# Antibody swaps against an actinomycete zinc-binding protein

The target is a zinc-binding protein from an Actinomycetes bacterium: MIGVMPCSGACNVGQMSTKAVVESIRRRPGEIGFVCALGLPLQIPGIVKKAHENYTHHIAVNGCSVACATKALQSVGIEPEASLLVTEAICYEKNGDLTDETRLPELVDRVLAEVDAVATRRS

The starting antibody Fv, numbered sequentially along each chain: VH: QVQLQQPGAELVKPGASVKMSCKASGYTSPINLMTWVKQRPGQGLEWIGDIMTRTGTTNYNEKFKSKATLTVDTSSSTAYMQLRSLTSEDSAVYYCARIDYPRDPSEPKEEYWGQGTSVTVSS VL: DIVLTQSPVSLAVSLGQRATISCRASESISDDNKGRFYWYQQKPGQAPKLLIYRISELASGIPARFSGSGSRTDFTLTIHPVEADDVATYYCQQSDEDYTTFGGGTKLEIK

All structures and effects described here are predictions from a structural model, and none has been checked by experiment.

## 1. VH I99W, VL D32S and VL D96F

The first mutant combines VH I99W, VL D32S and VL D96F, and predicted affinity decreases sharply. In the starting design, VL D32 in CDR-L1 forms a salt bridge with target K50 and hydrogen bonds with target K50, N54 and Y55. VH I99 only grazes target K49 and E53, and VL D96 has no lasting contact.

The model cannot place the mutant reliably, so its new contacts are unknown. The bulky aromatics may crowd the CDR3 loops, or serine may be too short to replace the aspartate, but no single swap can be blamed. We keep the starting design.

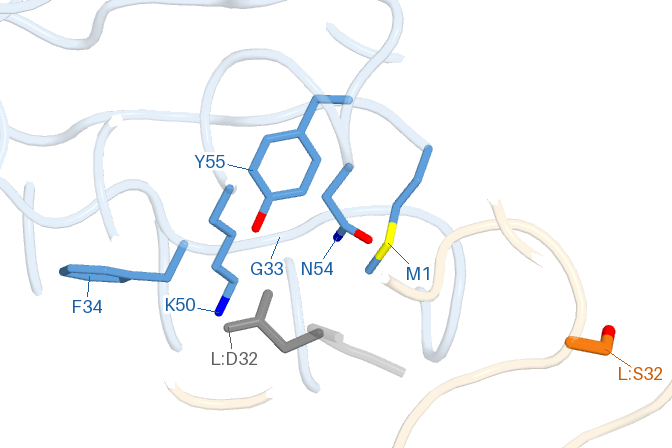
VL D32S, laid onto the earlier pose near target K50, N54 and Y55, with the old side chain in gray, the new one in orange and target residues in blue. These views use one predicted model apiece and draw its polar contacts as dashes; the text counts only contacts that most of the models share.

## 2. VL D32Q

On its own, VL D32Q is expected to help. Glutamine gives up the salt bridge with target K50 and the hydrogen bond to Y55, while its backbone still bonds to K50 and N54. Its side chain now hydrogen-bonds to the backbone of target I32 and F34, in a strand. Elsewhere, VL K34 bonds to the backbone of target G30, and VH T55 meets target Q43.

Glutamine is longer than aspartate, and its amide both donates and accepts hydrogen bonds, which probably suits the exposed strand backbone. This becomes the best design so far.

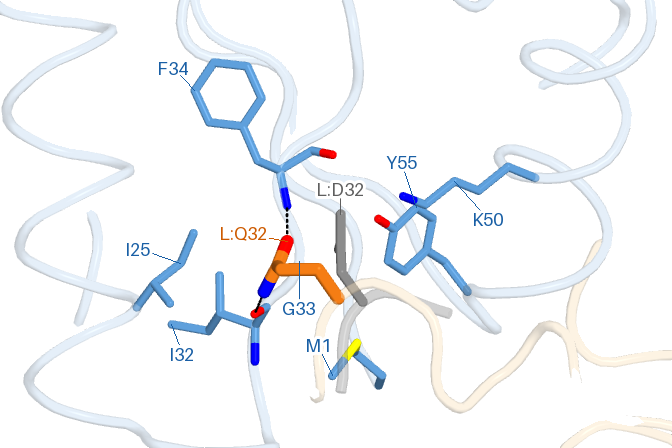
VL D32Q with target I32, G33, F34, K50 and Y55.

## 3. VH S106T

Predicted affinity holds steady with VH S106T. The serine, in CDR-H3, rests against target T56 and shares a backbone-to-backbone hydrogen bond with it. Threonine keeps the touch but loses the bond, which suggests that this bond contributes little. Serine stays.

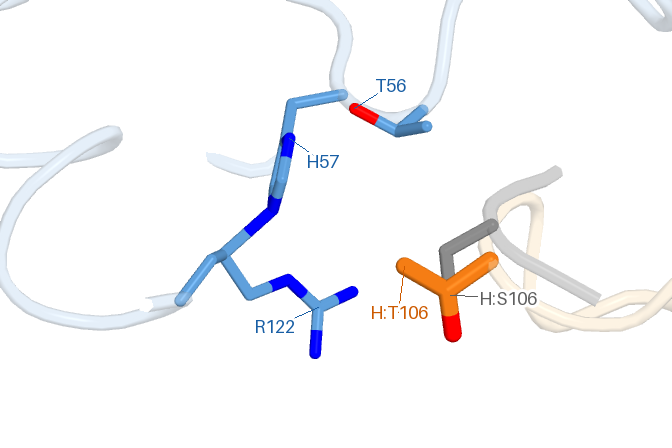
VH S106T beside target T56 and H57.

## 4. VL R36L

Swapping in leucine with VL R36L is expected to help a great deal. The arginine, in CDR-L1, lies against target K49, K50 and N54 on a helix. It forms a salt bridge with target E53, but also puts its positive charge close to K49.

Leucine nestles against K50, E53 and N54 with no charge at all. VL S95 gains a hydrogen bond to target K49, while VH D50 loses its salt bridge to that lysine and a few other VH contacts fade. Relief from repulsion, together with nonpolar contact along the stems of the target's side chains, probably outweighs the lost salt bridges. VL L36 joins VL Q32 in the best design so far.

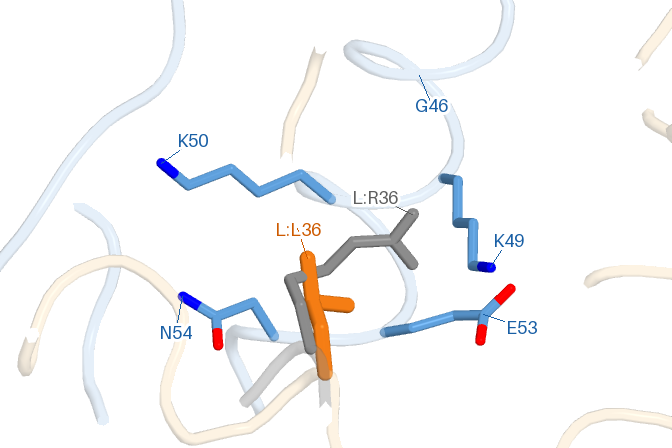
VL R36L against target K49, K50, E53 and N54.

## 5. VL R54Y

With VL R54Y, predicted affinity decreases steeply. This CDR-L2 arginine hydrogen-bonds to the backbone of target E53 and leans on T56. Tyrosine does neither, and only brushes target M1, E53 and N54. A long, flexible hydrogen-bond donor seems to reach the end of the helix in a way that a rigid ring cannot. The arginine is retained.

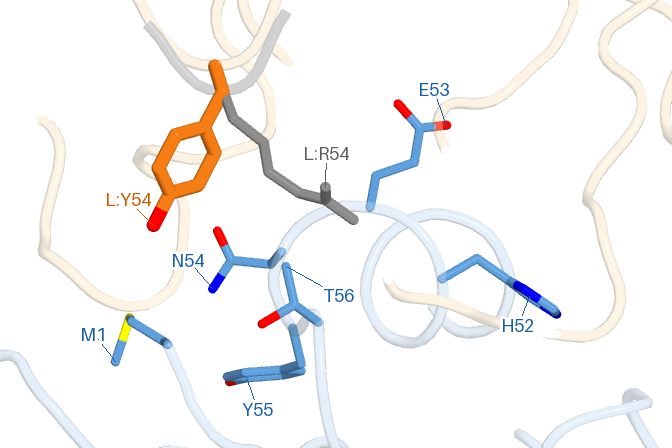
VL R54Y near target E53, N54 and T56.

## 6. VL S95G

VL S95G is expected to make no real difference. Removing this CDR-L3 side chain removes its hydrogen bond to target K49, and glycine makes no persistent contact. The bond appears dispensable, perhaps because water can satisfy the lysine just as well. The swap is not carried forward.

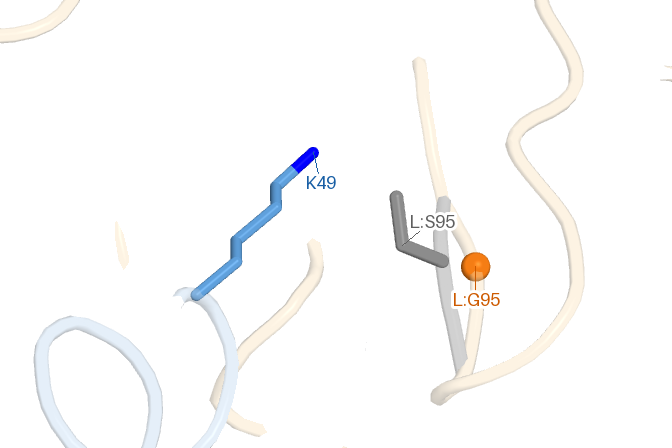
VL S95G and target K49.

## 7. VH T57N, VH R103E and VL Q32D

Together, VH T57N, VH R103E and VL Q32D are expected to hurt. In CDR-H2, VH T57 lies along target Q43, I44 and P45. Asparagine keeps the I44 contact and adds a hydrogen bond to the backbone of target L42, while VH N59 gains one to the backbone of target G46. VH 103 hardly reaches the target with either charge.

At VL 32, aspartate recovers its bonds to target K50 and Y55 but drops the one to the I32 backbone. Since this undoes a helpful swap, it is a plausible cause, though the mutant cannot separate the three effects. The best design so far is unchanged.

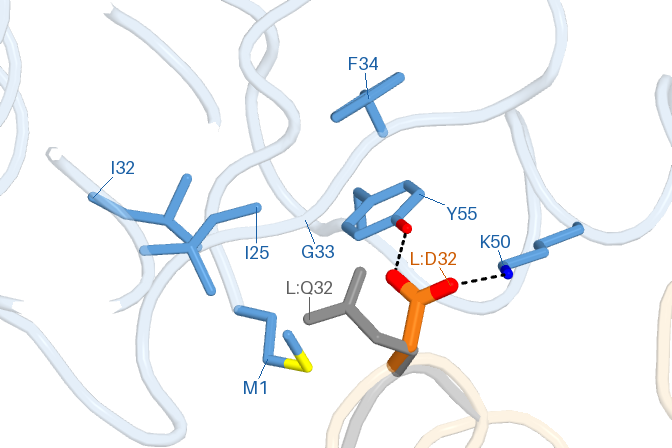
VL Q32D with target I32, F34, K50 and Y55.

## 8. VH D104N

After VH D104N, predicted affinity is about the same. The CDR-H3 aspartate forms a salt bridge with R122 near the target's C-terminus, whereas the neutral asparagine has no stable partner. Exposed salt bridges often add little, and this one seems to fit that pattern. We leave the aspartate in place.

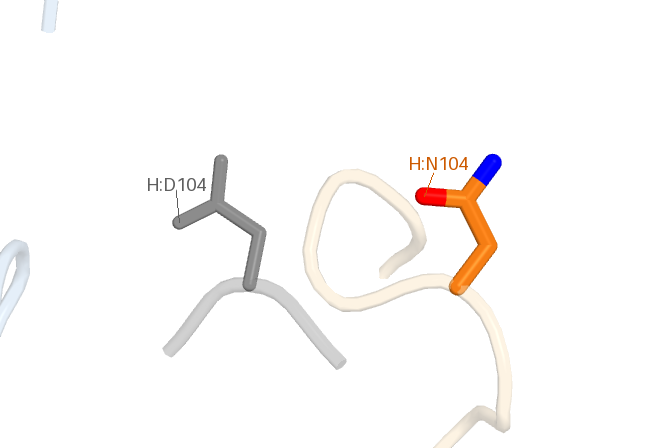
VH D104N, with the old binder laid onto the new pose and no target residue close enough to be drawn.

## 9. VH Y101F

VH Y101F is expected neither to help nor to hurt. The tyrosine, in CDR-H3, sits against target H52 and E53 and hydrogen-bonds to E53. Phenylalanine lacks the hydroxyl for that bond, but its ring also touches target V48 and K49. Nearby, VL S95 loses its bond to K49.

Either the hydroxyl matters little or the broader ring contact makes up for it. Tyrosine remains.

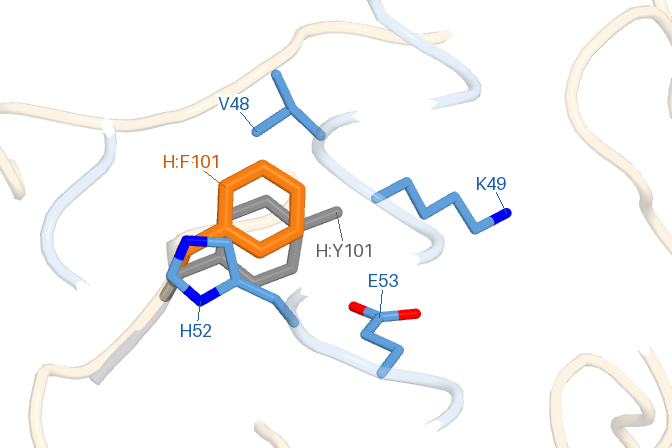
VH Y101F against target V48, K49, H52 and E53.

## 10. VL Q32R

Predicted affinity decreases greatly with VL Q32R. The backbone hydrogen bonds to target K50 and N54 survive, but the side chain no longer bonds to the backbone of target I32. It also brings a positive charge close to K50. Losing the strand contact while adding repulsion probably explains the size of the drop, and we stay with glutamine.

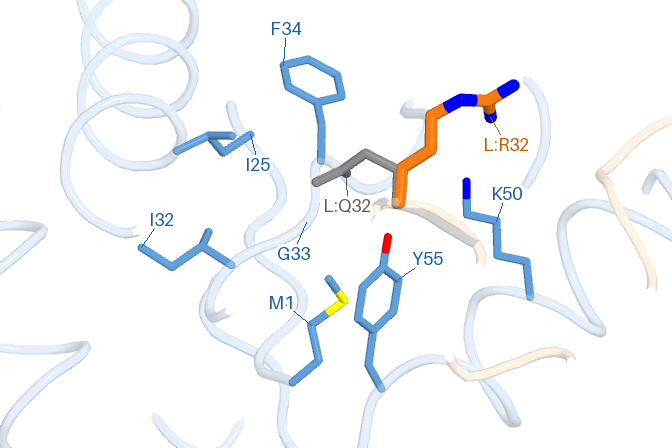
VL Q32R near target I32, F34 and K50.

## 11. VH R54Q, VH T57N and VH P105V

This mutant carries VH R54Q, VH T57N and VH P105V, and predicted affinity increases. VH 54 trades a hydrogen bond to the backbone of target S75 for one to target Q43. VH N57 again bonds to the L42 backbone and touches I44, and VH N59 again bonds to the G46 backbone. VH V105 only skims target T56, where proline made firmer contact.

In CDR-H3, VH Y101 picks up target V48 and VH P102 picks up G77, while VH K109 sits less snugly against E53. The neutral amides in CDR-H2 seem well matched to the polar groups around target L42 and Q43, but the credit belongs to the set, since no swap is tried alone. All three enter the best design so far.

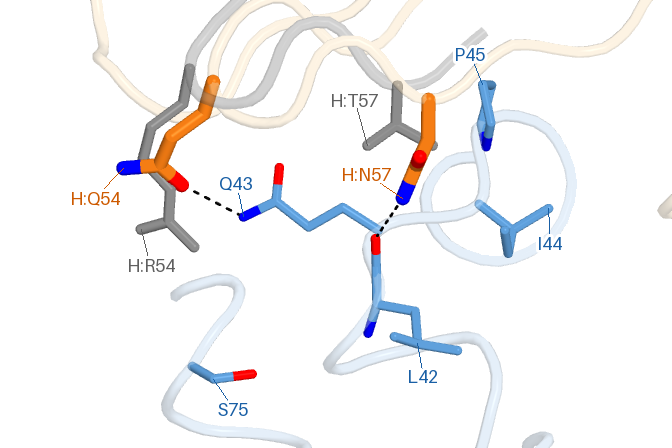
VH T57N and VH R54Q with target L42, Q43, I44, P45 and S75.

## 12. VL L36R

Restoring arginine with VL L36R is expected to hurt badly. Leucine's contact with target E53 goes, and the positive charge returns beside K49. VH D50 regains its salt bridge with K49, but VH L33 and VH D50 lose touch with target P45, and VH N59 loses its bond to G46.

This mirrors mutant 4 in a different background, strengthening the inference that a positive charge fits poorly here. Leucine is kept.

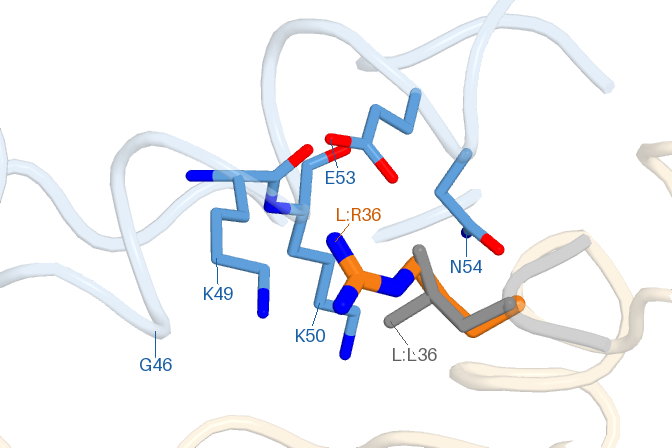
VL L36R against target K49, K50, E53 and N54.

## 13. VL Q32D

When VL Q32D is made alone, predicted affinity decreases. Glutamine bonds to the backbone of target I32 and F34 and lies against G33. Aspartate gives all of this up for a salt bridge with target K50, keeping the backbone bonds to K50 and N54.

Gripping the strand seems to be worth more than pairing with the lysine, which also makes this swap a likely contributor in mutant 7. It is not adopted.

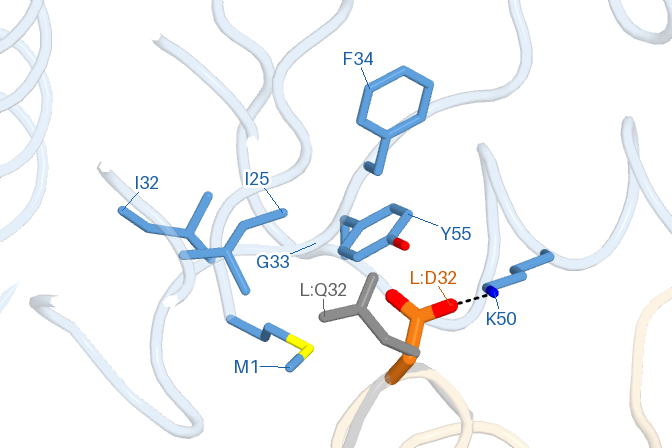
VL Q32D beside target I32, G33, F34 and K50.

## 14. VL Q32F

A large decrease in predicted affinity follows VL Q32F. The ring finds a hydrophobic partner in target I25, and VL R54 gains contact with target E53. However, the bonds to the I32 and F34 backbone vanish, as do those from the residue's own backbone to K50 and N54.

Phenylalanine cannot replace the amide's hydrogen bonds, and its bulk may also shift the loop. Glutamine stays in the best design so far.

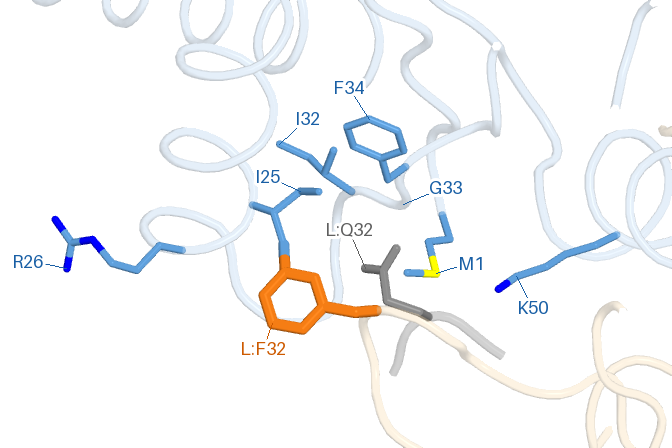
VL Q32F with target I25, I32, F34 and K50.

## 15. VH N57E, VL D31S and VL N33K

The combination of VH N57E, VL D31S and VL N33K is expected to hurt severely. VH E57 touches target Q43 but loses the L42 backbone bond and the I44 contact. VL S31 has only a faint hold on target G30, which the aspartate rested against. VL K33 loses the asparagine's hydrogen bond to target K50.

VH V105 gains contact with target H52 and H58, but the VH contacts with target G46, V48 and G77 disappear. Glutamate cannot donate a hydrogen bond as asparagine does, and the VL swaps make CDR-L1 more positive near K50. Either could contribute, and none of the swaps is kept.

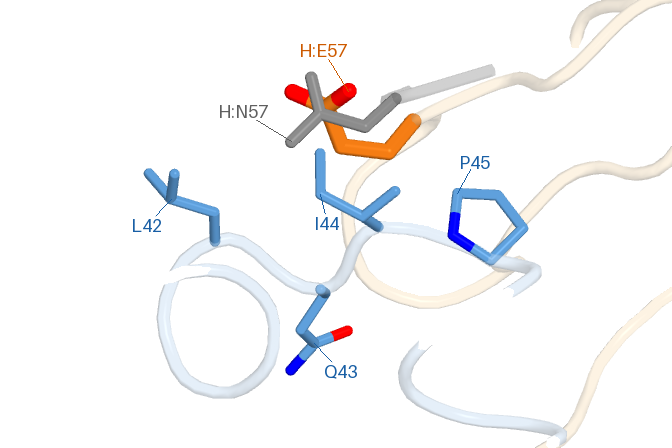
VH N57E near target L42, Q43, I44 and P45.

## 16. VH N57F, VH T58D and VL G35L

With VH N57F, VH T58D and VL G35L, predicted affinity decreases. VH F57 leans on target L42 instead of bonding to its backbone, and VH 58 remains at the fringe of target P45. VL L35 keeps the glycine's backbone bond to target N54 and adds side-chain contact.

Other VL residues gain bonds to target H52 and N54, while VH loses contacts with P45, G46 and G77. A looser CDR-H2 grip is a possible cause, though the effects are entangled. We keep the best design so far.

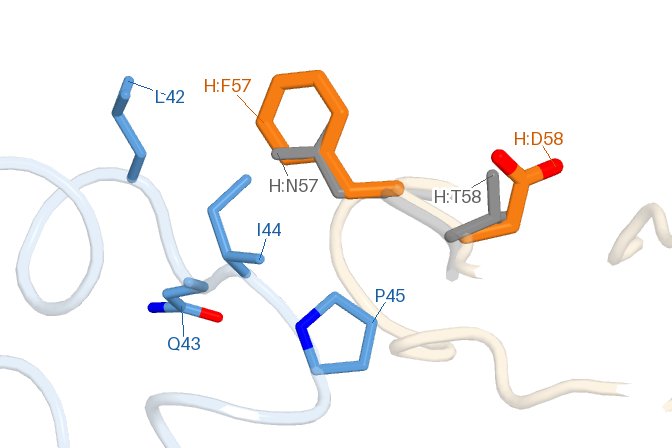
VH N57F and VH T58D with target L42, Q43, I44 and P45.

## 17. VH M52L, VL D31Y and VL Q32D

Making VH M52L, VL D31Y and VL Q32D at once is expected to hurt. VH L52 touches target Q43, P45 and V48, just as methionine does. VL Y31 extends its contact from target G30 to M1 and P29, and bonds to the G30 backbone. VL D32 once more exchanges the strand contacts for the K50 salt bridge, and VH N59 loses its bond to target G46.

VL Q32D is unfavorable alone and could account for the decrease, leaving the value of the other swaps unresolved. The mutant is set aside.

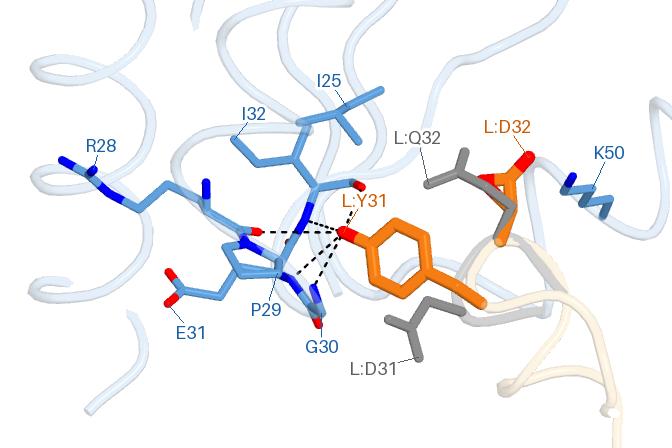
VL Q32D and VL D31Y near target P29, G30, I32 and K50.

## The final design

The best design overall is mutant 11, which carries VH R54Q, VH T57N, VH P105V, VL D32Q and VL R36L. Its predicted affinity is far higher than that of the starting design, and its interface is modelled with confidence.

Its sequence is: VH: QVQLQQPGAELVKPGASVKMSCKASGYTSPINLMTWVKQRPGQGLEWIGDIMTQTGNTNYNEKFKSKATLTVDTSSSTAYMQLRSLTSEDSAVYYCARIDYPRDVSEPKEEYWGQGTSVTVSS VL: DIVLTQSPVSLAVSLGQRATISCRASESISDQNKGLFYWYQQKPGQAPKLLIYRISELASGIPARFSGSGSRTDFTLTIHPVEADDVATYYCQQSDEDYTTFGGGTKLEIK

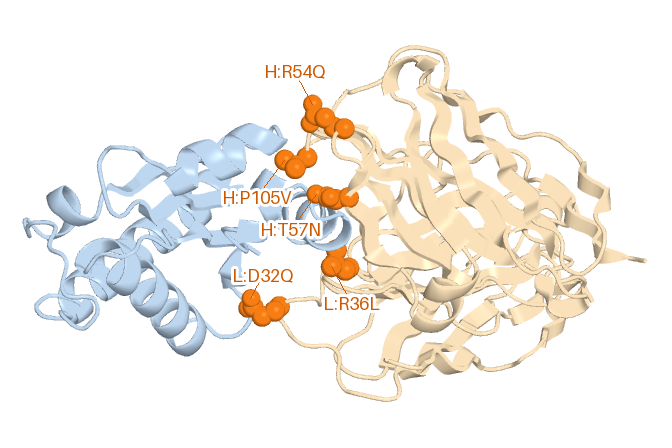
The whole final complex, with the target in pale blue, the binder in pale orange and the side chains that differ from the start as orange spheres.

## What this target wants

The predictions point most clearly to CDR-L1. At VL 32 they favor glutamine, a neutral amide long enough to bond to the backbone of target I32 and F34. Aspartate does worse there, and arginine and phenylalanine far worse. At VL 36 they favor uncharged leucine against target K50, E53 and N54. VL 54 does much better with arginine than tyrosine, although its bond to the E53 backbone is not a steady feature of the final model.

In VH, the predictions favor neutral amides at 54 and 57, facing target L42 and Q43, but only as part of a set with VH V105. VH M52 covers target Q43, P45 and V48, and VH 101 accepts either tyrosine or phenylalanine against H52 and E53. The polar contacts of VH D104, VH S106 and VL S95 each appear dispensable.

Overall, the predictions favor keeping positive charge away from target K49 and K50, and avoiding swaps that give up hydrogen bonds to the I32–F34 strand for a salt bridge or a hydrophobic ring.